Binding a DUF523 domain-containing protein from Bacillota

A tyrosine sits on a helix of this target, with a lysine about a turn to one side and a glutamate about a turn to the other. A 64-residue minibinder lays two helices across this patch and the neighbouring strand and loops. All structures and binding outcomes here are computed, not measured.

Target: MILVSSCLAGIECRYNGSHAASQKIRRLIEENKAVMACPELLGGFTTPREPAEIIGGTGEDVLSGKAKIITASGEDVTGLYVEGAAKTLAYAEEIQASAVILKENSPSCGSSFIYNGDFSGQKIAGNGVTSALLKQAGYRVISEHQLDDII

Starting binder: MLSRRERRRLEVILILIEILEQYEEQMREAREQGLPPYEKLTRKHYRLMRERVRRRAREFLREQ

Predicted complex (target, then binder):
Amino acid sequence: MILVSSCLAGIECRYNGSHAASQKIRRLIEENKAVMACPELLGGFTTPREPAEIIGGTGEDVLSGKAKIITASGEDVTGLYVEGAAKTLAYAEEIQASAVILKENSPSCGSSFIYNGDFSGQKIAGNGVTSALLKQAGYRVISEHQLDDII
Amino acid sequence: MLSRRERRRLEVILILIEILEQYEEQMREAREQGLPPYEKLTRKHYRLMRERVRRRAREFLREQ
């Protein structure tokens, strides 16, 4: 069973995009090969929510207490993101996930790139906090840009 | 008093309930956007997850 971020499985992505990634994700869900969850909602966020970026490093640095996750308005939301990551790991264990597909560039879910913390649109190589925790636990984590590695 | 193992099992049940709530929101969004095939698919997964919650709860009660 594959765990897929709800953001990638959202209605707007699946119906607005003729993107191969959206169609592949829809097919996995239709075939009962994937289940959906949102790590940020598991952390207690509601919708809509402010953009947030990691300040002072990557997701690994957040997990070790060296970095924080701050919203555009300056609110410290580190604890909510860490809790969401822990719950996502627990869910991946519950379903015995064979892989996890998360949205790129997110401070939670980025698996190759994250924003650099300046709210400037600039990216750095690194993991979001959920991706970091899952990889440390031995899970295969990929983005919507890497679906050919599974299909 | 609950053991650490029993507490962790309850935490998993609560996480599964949170995921059911996410599925409810997705079904609401699909209905609002007029997307019956997506709503039907999400409802199928909702029902499967609800049965998993019930099973985990029954297992927990049997171990008491």
């Amino acid at each position: 069973m594959i765990l897929v971020s709800s953001c990638l499985a959202g209605i707007e992505c699946r119906y607005n995009g003729s993107h191969a990634a959206s169609q592949k994700i829809r097919r996995l869900i239709e075939e009962n090969k994937a289940v959906m969850a949102c790590p940020e909602l598991l952390g207690g966020f509601t919708t809509p929510r402010e953009p947030a970026e990691i300040i002072g490093g990557t997701g690994e640095d957040v997990l070790s207490g060296k970095a924080k996750i701050i919203t555009a308005s300056g609110e410290d939301v580190t604890g909510l993101y860490v809790e969401g990551a822990a719950k996502t790991l627990a869910y991946a264990e519950e379903i015995q996930a064979s892989a996890v597909i998360l949205k790129e560039n997110s401070p939670s879910c980025g698996s190759s790139f994250i924003y650099n913390g300046d709210f400037s649109g600039q990216k750095i190589a690194g993991n979001g906090v959920t991706s970091a925790l899952l990889k440390q636990a031995g899970y295969r984590v990929i983005s919507e840009h890497q679906l050919d590695d599974i299909i | 008093m609950l053991s650490r193992r029993e507490r962790r099992r309850l935490e998993v049940i609560l996480i599964l309930i949170e995921i059911l709530e996410q599925y409810e929101e997705q079904m609401r969004e699909a209905r609002e956007q007029g997307l019956p095939p997506y709503e039907k698919l999400t409802r199928k997964h909702y029902r499967l997850m609800r049965e998993r919650v019930r099973r985990r709860a029954r297992e927990f009660l049997r171990e008491q």

Mutations are in the binder. Each design is made from and compared with the working design, the best so far.

Design 1. Following H45N, how does binding compare with the starting binder's? Prediction: It is far stronger. H45, on the second helix, touches target I29 and hydrogen-bonds to its backbone. N45 instead bonds to the backbone of target A34 and M36 and lies against V35 and M36. An amide can both donate and accept hydrogen bonds, which probably suits this strand edge. Binder Y23 also gains a bond to target Y91. H45N is carried forward.

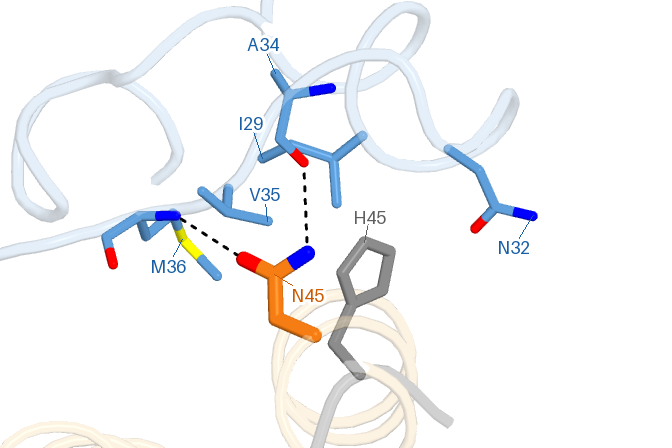
H45N near target I29, A34, V35 and M36, with the old side chain gray, the new one orange and target residues blue. Dashes in these pictures mark polar contacts in a single prediction; some don't hold up in repeat predictions, and the text doesn't count them.

Design 2. Does K44T strengthen or weaken binding? Prediction: Neither; it stays about the same. K44, on the second helix, rests against target E30 and hydrogen-bonds to N32. The shorter threonine only grazes target I29 and N32, so the lysine's contacts appear dispensable. The working design keeps K44.

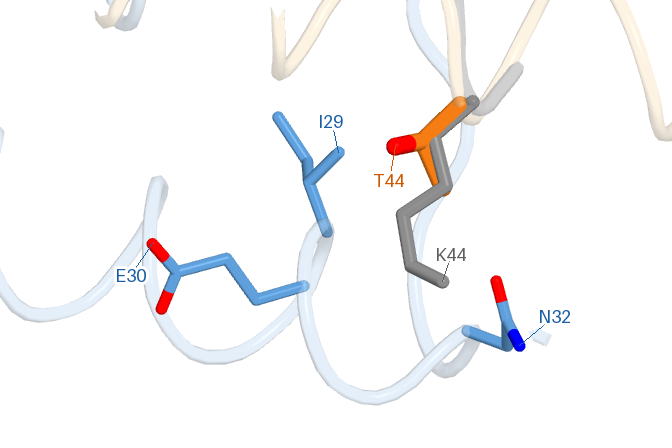
K44T near target I29, E30 and N32.

Design 3. Would R56D give a better binder? Prediction: No, a far worse one. R56, late in the second helix, forms a salt bridge with target E94. Aspartate puts a negative charge beside that glutamate, and repulsion is the likely cause. Binder Y23 and N45 also lose their bonds to target Y91 and A34, respectively. R56 stays.

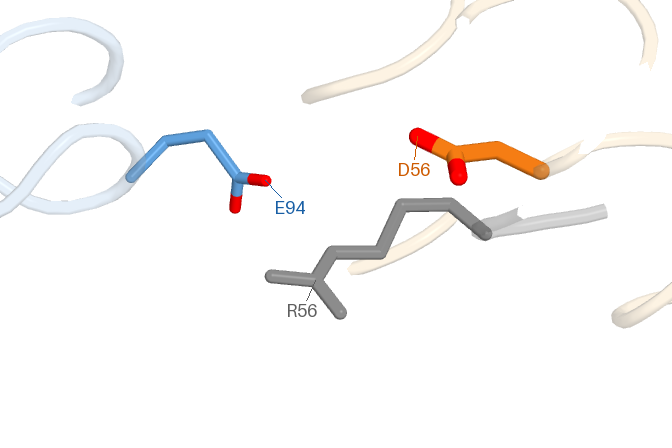
R56D beside target E94.

Design 4. Should E18D with Q26W bind worse than the working design? Prediction: No, about the same. On the first helix, D18 retains the salt bridge that E18 makes with target K87. W26 trades a hydrogen bond to target S6 for broad contact with S6, I11, A37, C38 and L41. There seems to be room for a large ring, but the pair brings no net gain and is set aside.

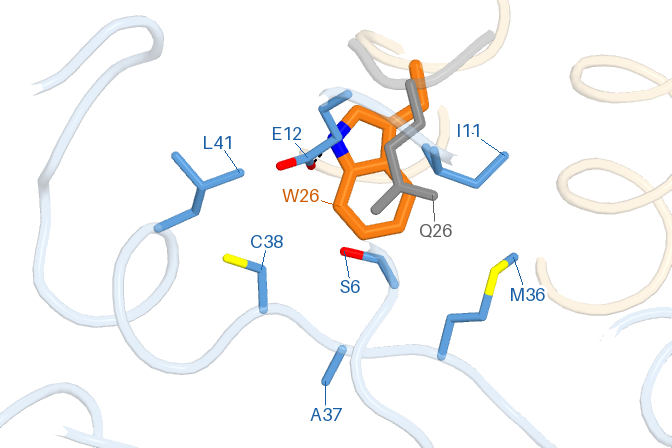
Q26W among target S6, I11, A37, C38 and L41.

Design 5. In a word or two, what happens to binding with Q26N and R52N? Prediction: Steep decline. Q26 hydrogen-bonds to target S6, while R52, on the second helix, engages both the charge and the backbone of target E94. Asparagine is shorter than either and uncharged, so it may not reach these partners. No reliable bound structure emerges to show which mutation matters, and neither is kept.

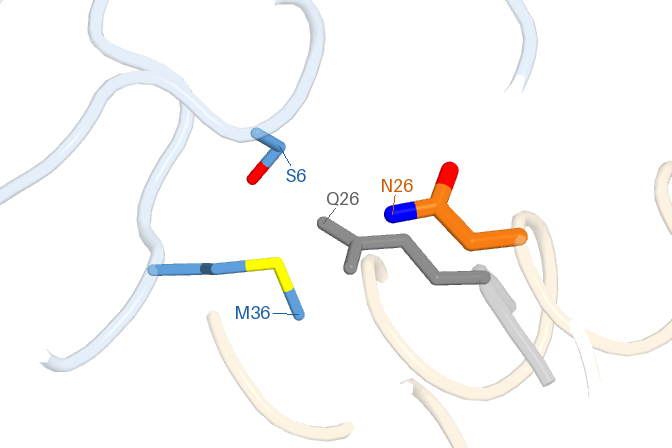
Q26N near target S6 and M36.

Design 6. Do L35F, Y38R, K44L and R52I together leave affinity intact? Prediction: No, it drops. In the binder's loop, F35 loses the leucine's contact with target I11. Position 38 shifts from target A9 and G10 to I11, bonding to its backbone. L44 still touches target E30 but cannot bond to N32. I52 gives up target E94 and merely brushes I95. Losing that salt bridge is a plausible cause, though it is not isolated. All four are dropped.

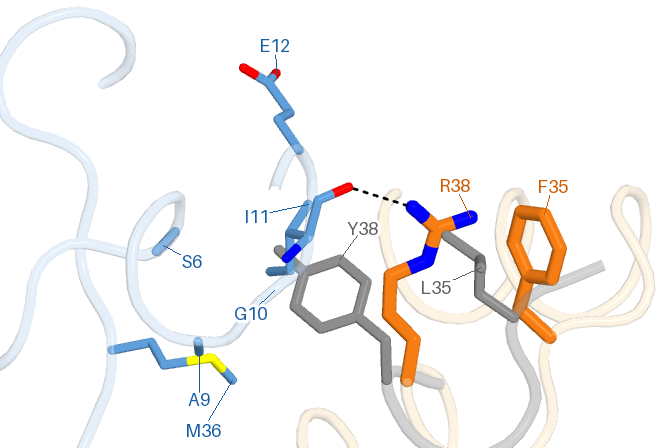
Y38R and L35F near target A9, G10 and I11.

Design 7. Following I15L and P37E, how does binding compare with the working design's? Prediction: It is stronger. On the first helix, I15 touches only target K87, whereas L15 also reaches A90 and Y91. P37, at the start of the second helix, has no lasting contact, and E37 lands near the similarly charged target E30. The leucine's wider nonpolar contact is the likelier benefit, but neither mutation is tested alone. Both are carried forward.

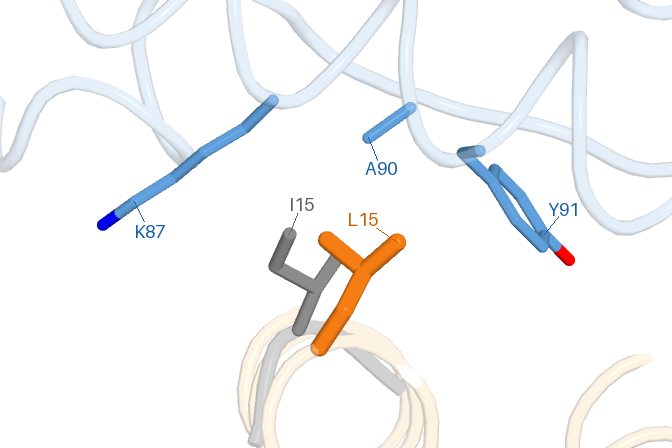
I15L beside target K87, A90 and Y91.

Design 8. Does Y38F strengthen or weaken binding? Prediction: Neither; it is essentially unchanged. Both rings lie against target A9 and G10 from the second helix, which suggests that the hydroxyl adds little. The working design is unchanged.

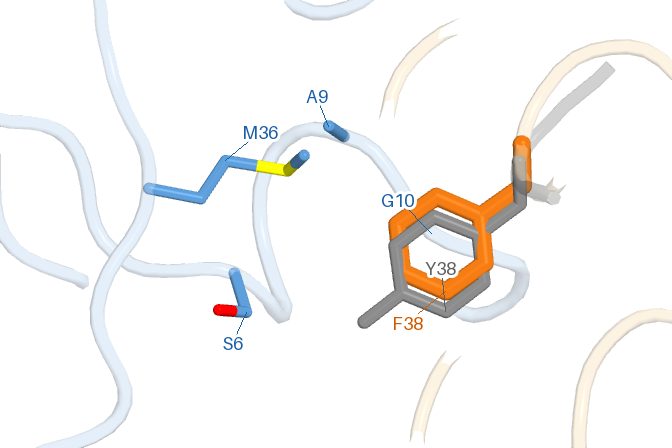
Y38F beside target A9 and G10.

Design 9. Would V12R, I19V, E29Q and R56F together give a better binder? Prediction: No, an equivalent one. On the first helix, R12 turns a simple contact with target E94 into a salt bridge, V19 keeps target Y91 but loses L42, and Q29 gives up a hydrogen bond to target T47. F56 touches target E94 without the old salt bridge. R12 may compensate, and phenylalanine, unlike aspartate, brings no repulsion. None is kept.

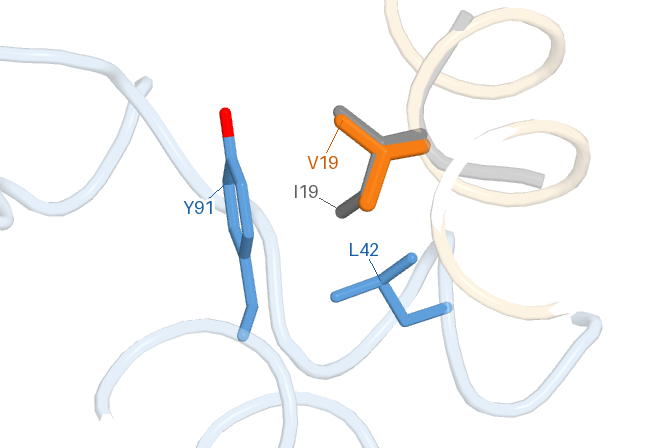
I19V near target L42 and Y91.

Design 10. Should L16F with I19V bind worse than the working design? Prediction: Yes, worse. F16, on the first helix, touches target Y91 and E94 as leucine does, and V19 again loses target L42. Binder R52 and K44 lose their bonds to the target backbone. Since V19 is tolerated in design 9, the bulky F16 may be crowding R52, though the two mutations are not separated. Both are dropped.

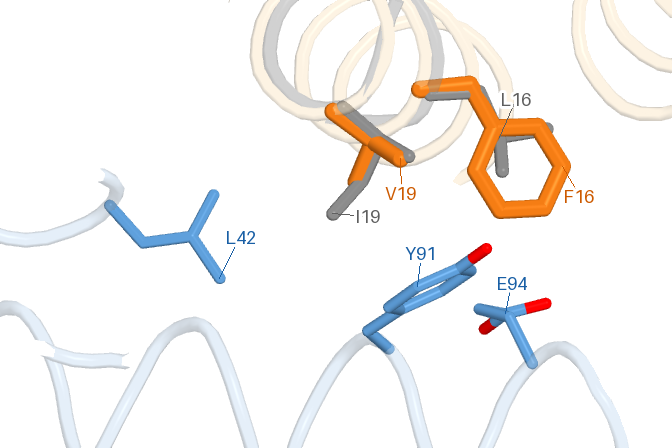
L16F and I19V near target L42, Y91 and E94.

Design 11. Briefly, what happens to binding with L16N, E29T, T42M and N45W? Prediction: Sharp decline. In the working design, L16 touches target Y91 and E94, E29 bonds to T47, T42 touches M36, and N45 bonds to the strand backbone. Tryptophan is unlikely to reproduce the amide's bonds, and N16 puts a polar group against an aromatic ring. The complex cannot be modelled reliably, so these reasons remain guesses. None is kept.

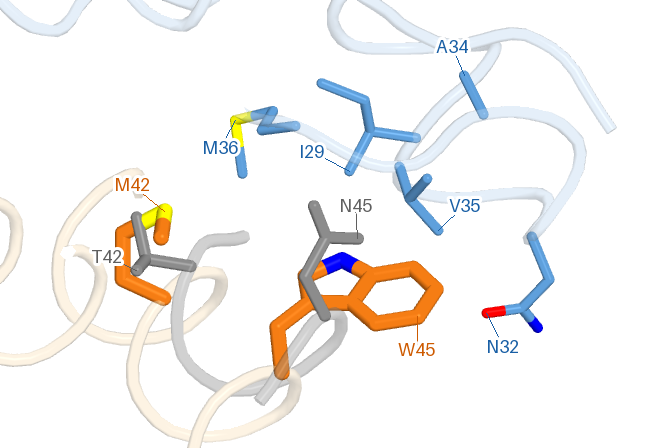
N45W and T42M near target A34, V35 and M36.

Design 12. Does L35D leave affinity intact? Prediction: Yes, it is about the same. Loop residue L35 no longer has a consistent contact in the working design. D35 touches target I11 and forms a salt bridge with target R26, as does binder E37. Lost contacts at binder K44, N45 and L48 may offset these gains. L35 stays.

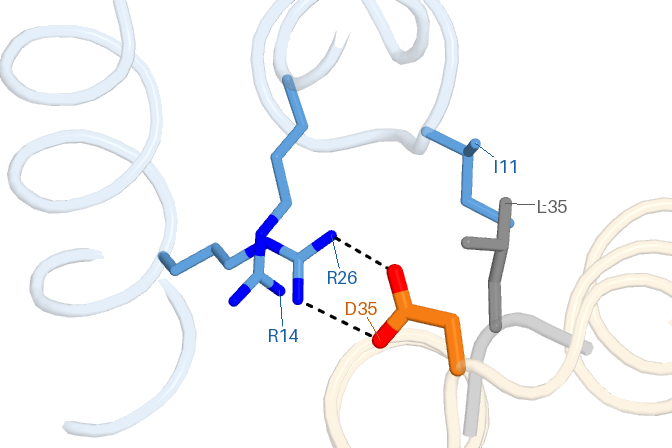
L35D near target I11, R14 and R26.

Design 13. Following E18D, Q22M, Y38F and K40R, how does binding compare with the working design's? Prediction: It is stronger. D18 keeps the salt bridge to target K87. M22, on the first helix, gives up a bond to the backbone of target C38 but adds A37 to its contacts with C38, L41 and L42, a largely nonpolar patch suited to methionine. F38 adds target M36. On the second helix, R40 forms a salt bridge with target E30, which lysine hardly reaches. Designs 4 and 8 point toward M22 or R40 as the cause, without isolating either. All four are carried forward.

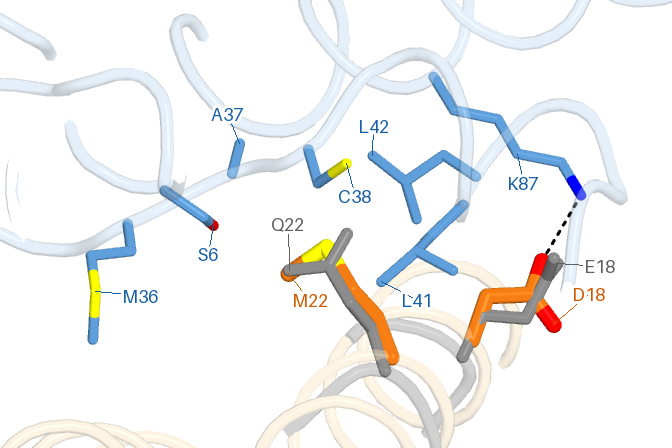
Q22M and E18D near target A37, C38, L41, L42 and K87.

Design 14. Does T42S strengthen or weaken binding? Prediction: Neither; it remains comparable. Both small side chains only skim target M36 from the second helix, so the methyl group seems unimportant. Binder N45 loses its bond to target A34 without evident cost. T42 stays.

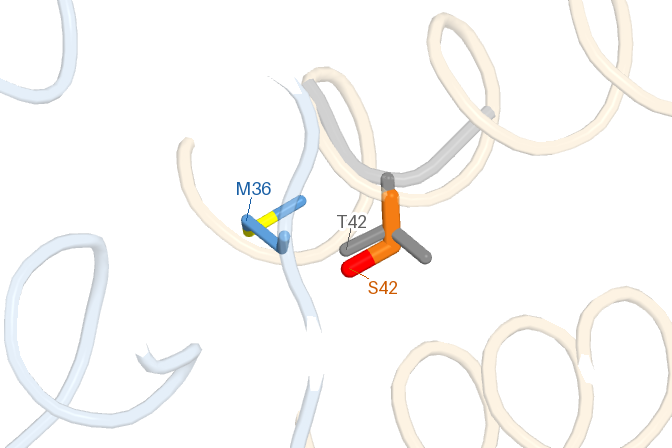
T42S beside target M36.

Design 15. Would Y23V, K44R, N45M and L48F together give a better binder? Prediction: No, a much worse one. Y23, on the first helix, hydrogen-bonds to target Y91 and the M36 backbone, while valine makes no lasting contact. M45 touches target I29, V35 and M36 but loses the backbone bonds. R44 preserves the lysine's contacts, and F48 reaches target V35, where leucine only grazes N32. The lost bonds at positions 23 and 45 are the likeliest causes. All four are dropped.

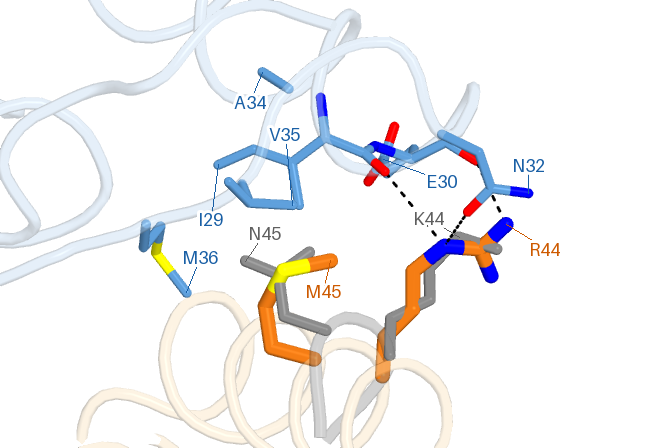
N45M and K44R near target E30, N32, A34, V35 and M36.

Design 16. Should Y23I with K44L bind worse than the working design? Prediction: Yes, far worse. I23 loses all the tyrosine's contacts, and L44 touches target E30 without bonding to its backbone or to N32. Binder L15 and L16 also slip off target Y91, and I19 off L42. Because K44T is tolerated earlier, losing Y23 is the more probable cause. Neither mutation is kept.

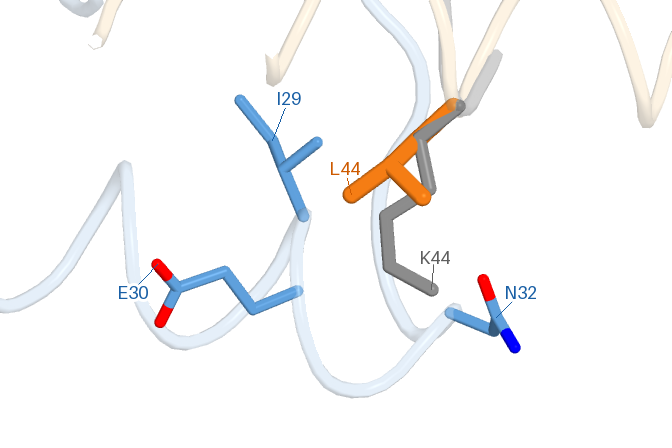
K44L near target I29, E30 and N32.

The best overall is design 13, which carries I15L, E18D, Q22M, P37E, Y38F, K40R and H45N. It has a confidently modelled interface and is predicted to bind far better than the start.

Final binder: MLSRRERRRLEVILLLIDILEMYEEQMREAREQGLPEFERLTRKNYRLMRERVRRRAREFLREQ

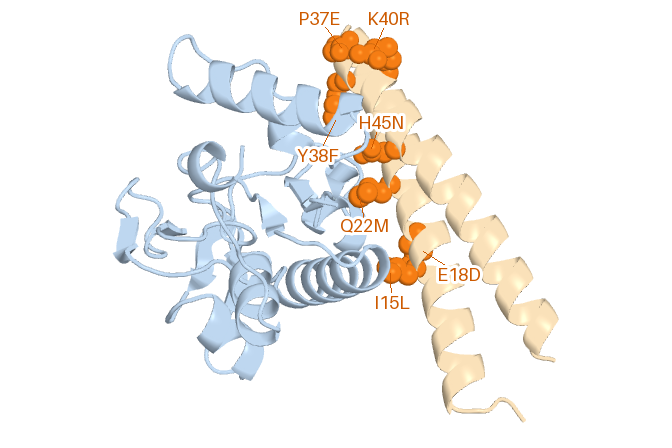
The final complex, with the target pale blue, the binder pale orange and side chains that differ from the start as orange spheres.

The predictions favor a binder that hydrogen-bonds to the target's A34 to M36 strand. Asparagine at binder position 45 has the clearest support, and tyrosine at 23 appears to link that strand to target Y91. They also favor aliphatic side chains at binder positions 15, 16 and 19 around Y91, with methionine at 22 against target L41 and L42. The preferred charges complement the target's: arginines at binder 52 and 56 for E94, arginine at 40 for E30, and an acid at 18 for K87. Several of these preferences rest on grouped mutations. Binder positions 35, 38, 42 and 44 tolerate some change. The predictions argue against an acid at 56 and, less directly, against replacing R52, enlarging L16, or exchanging Y23 or N45 for hydrophobic side chains that lose their hydrogen bonds.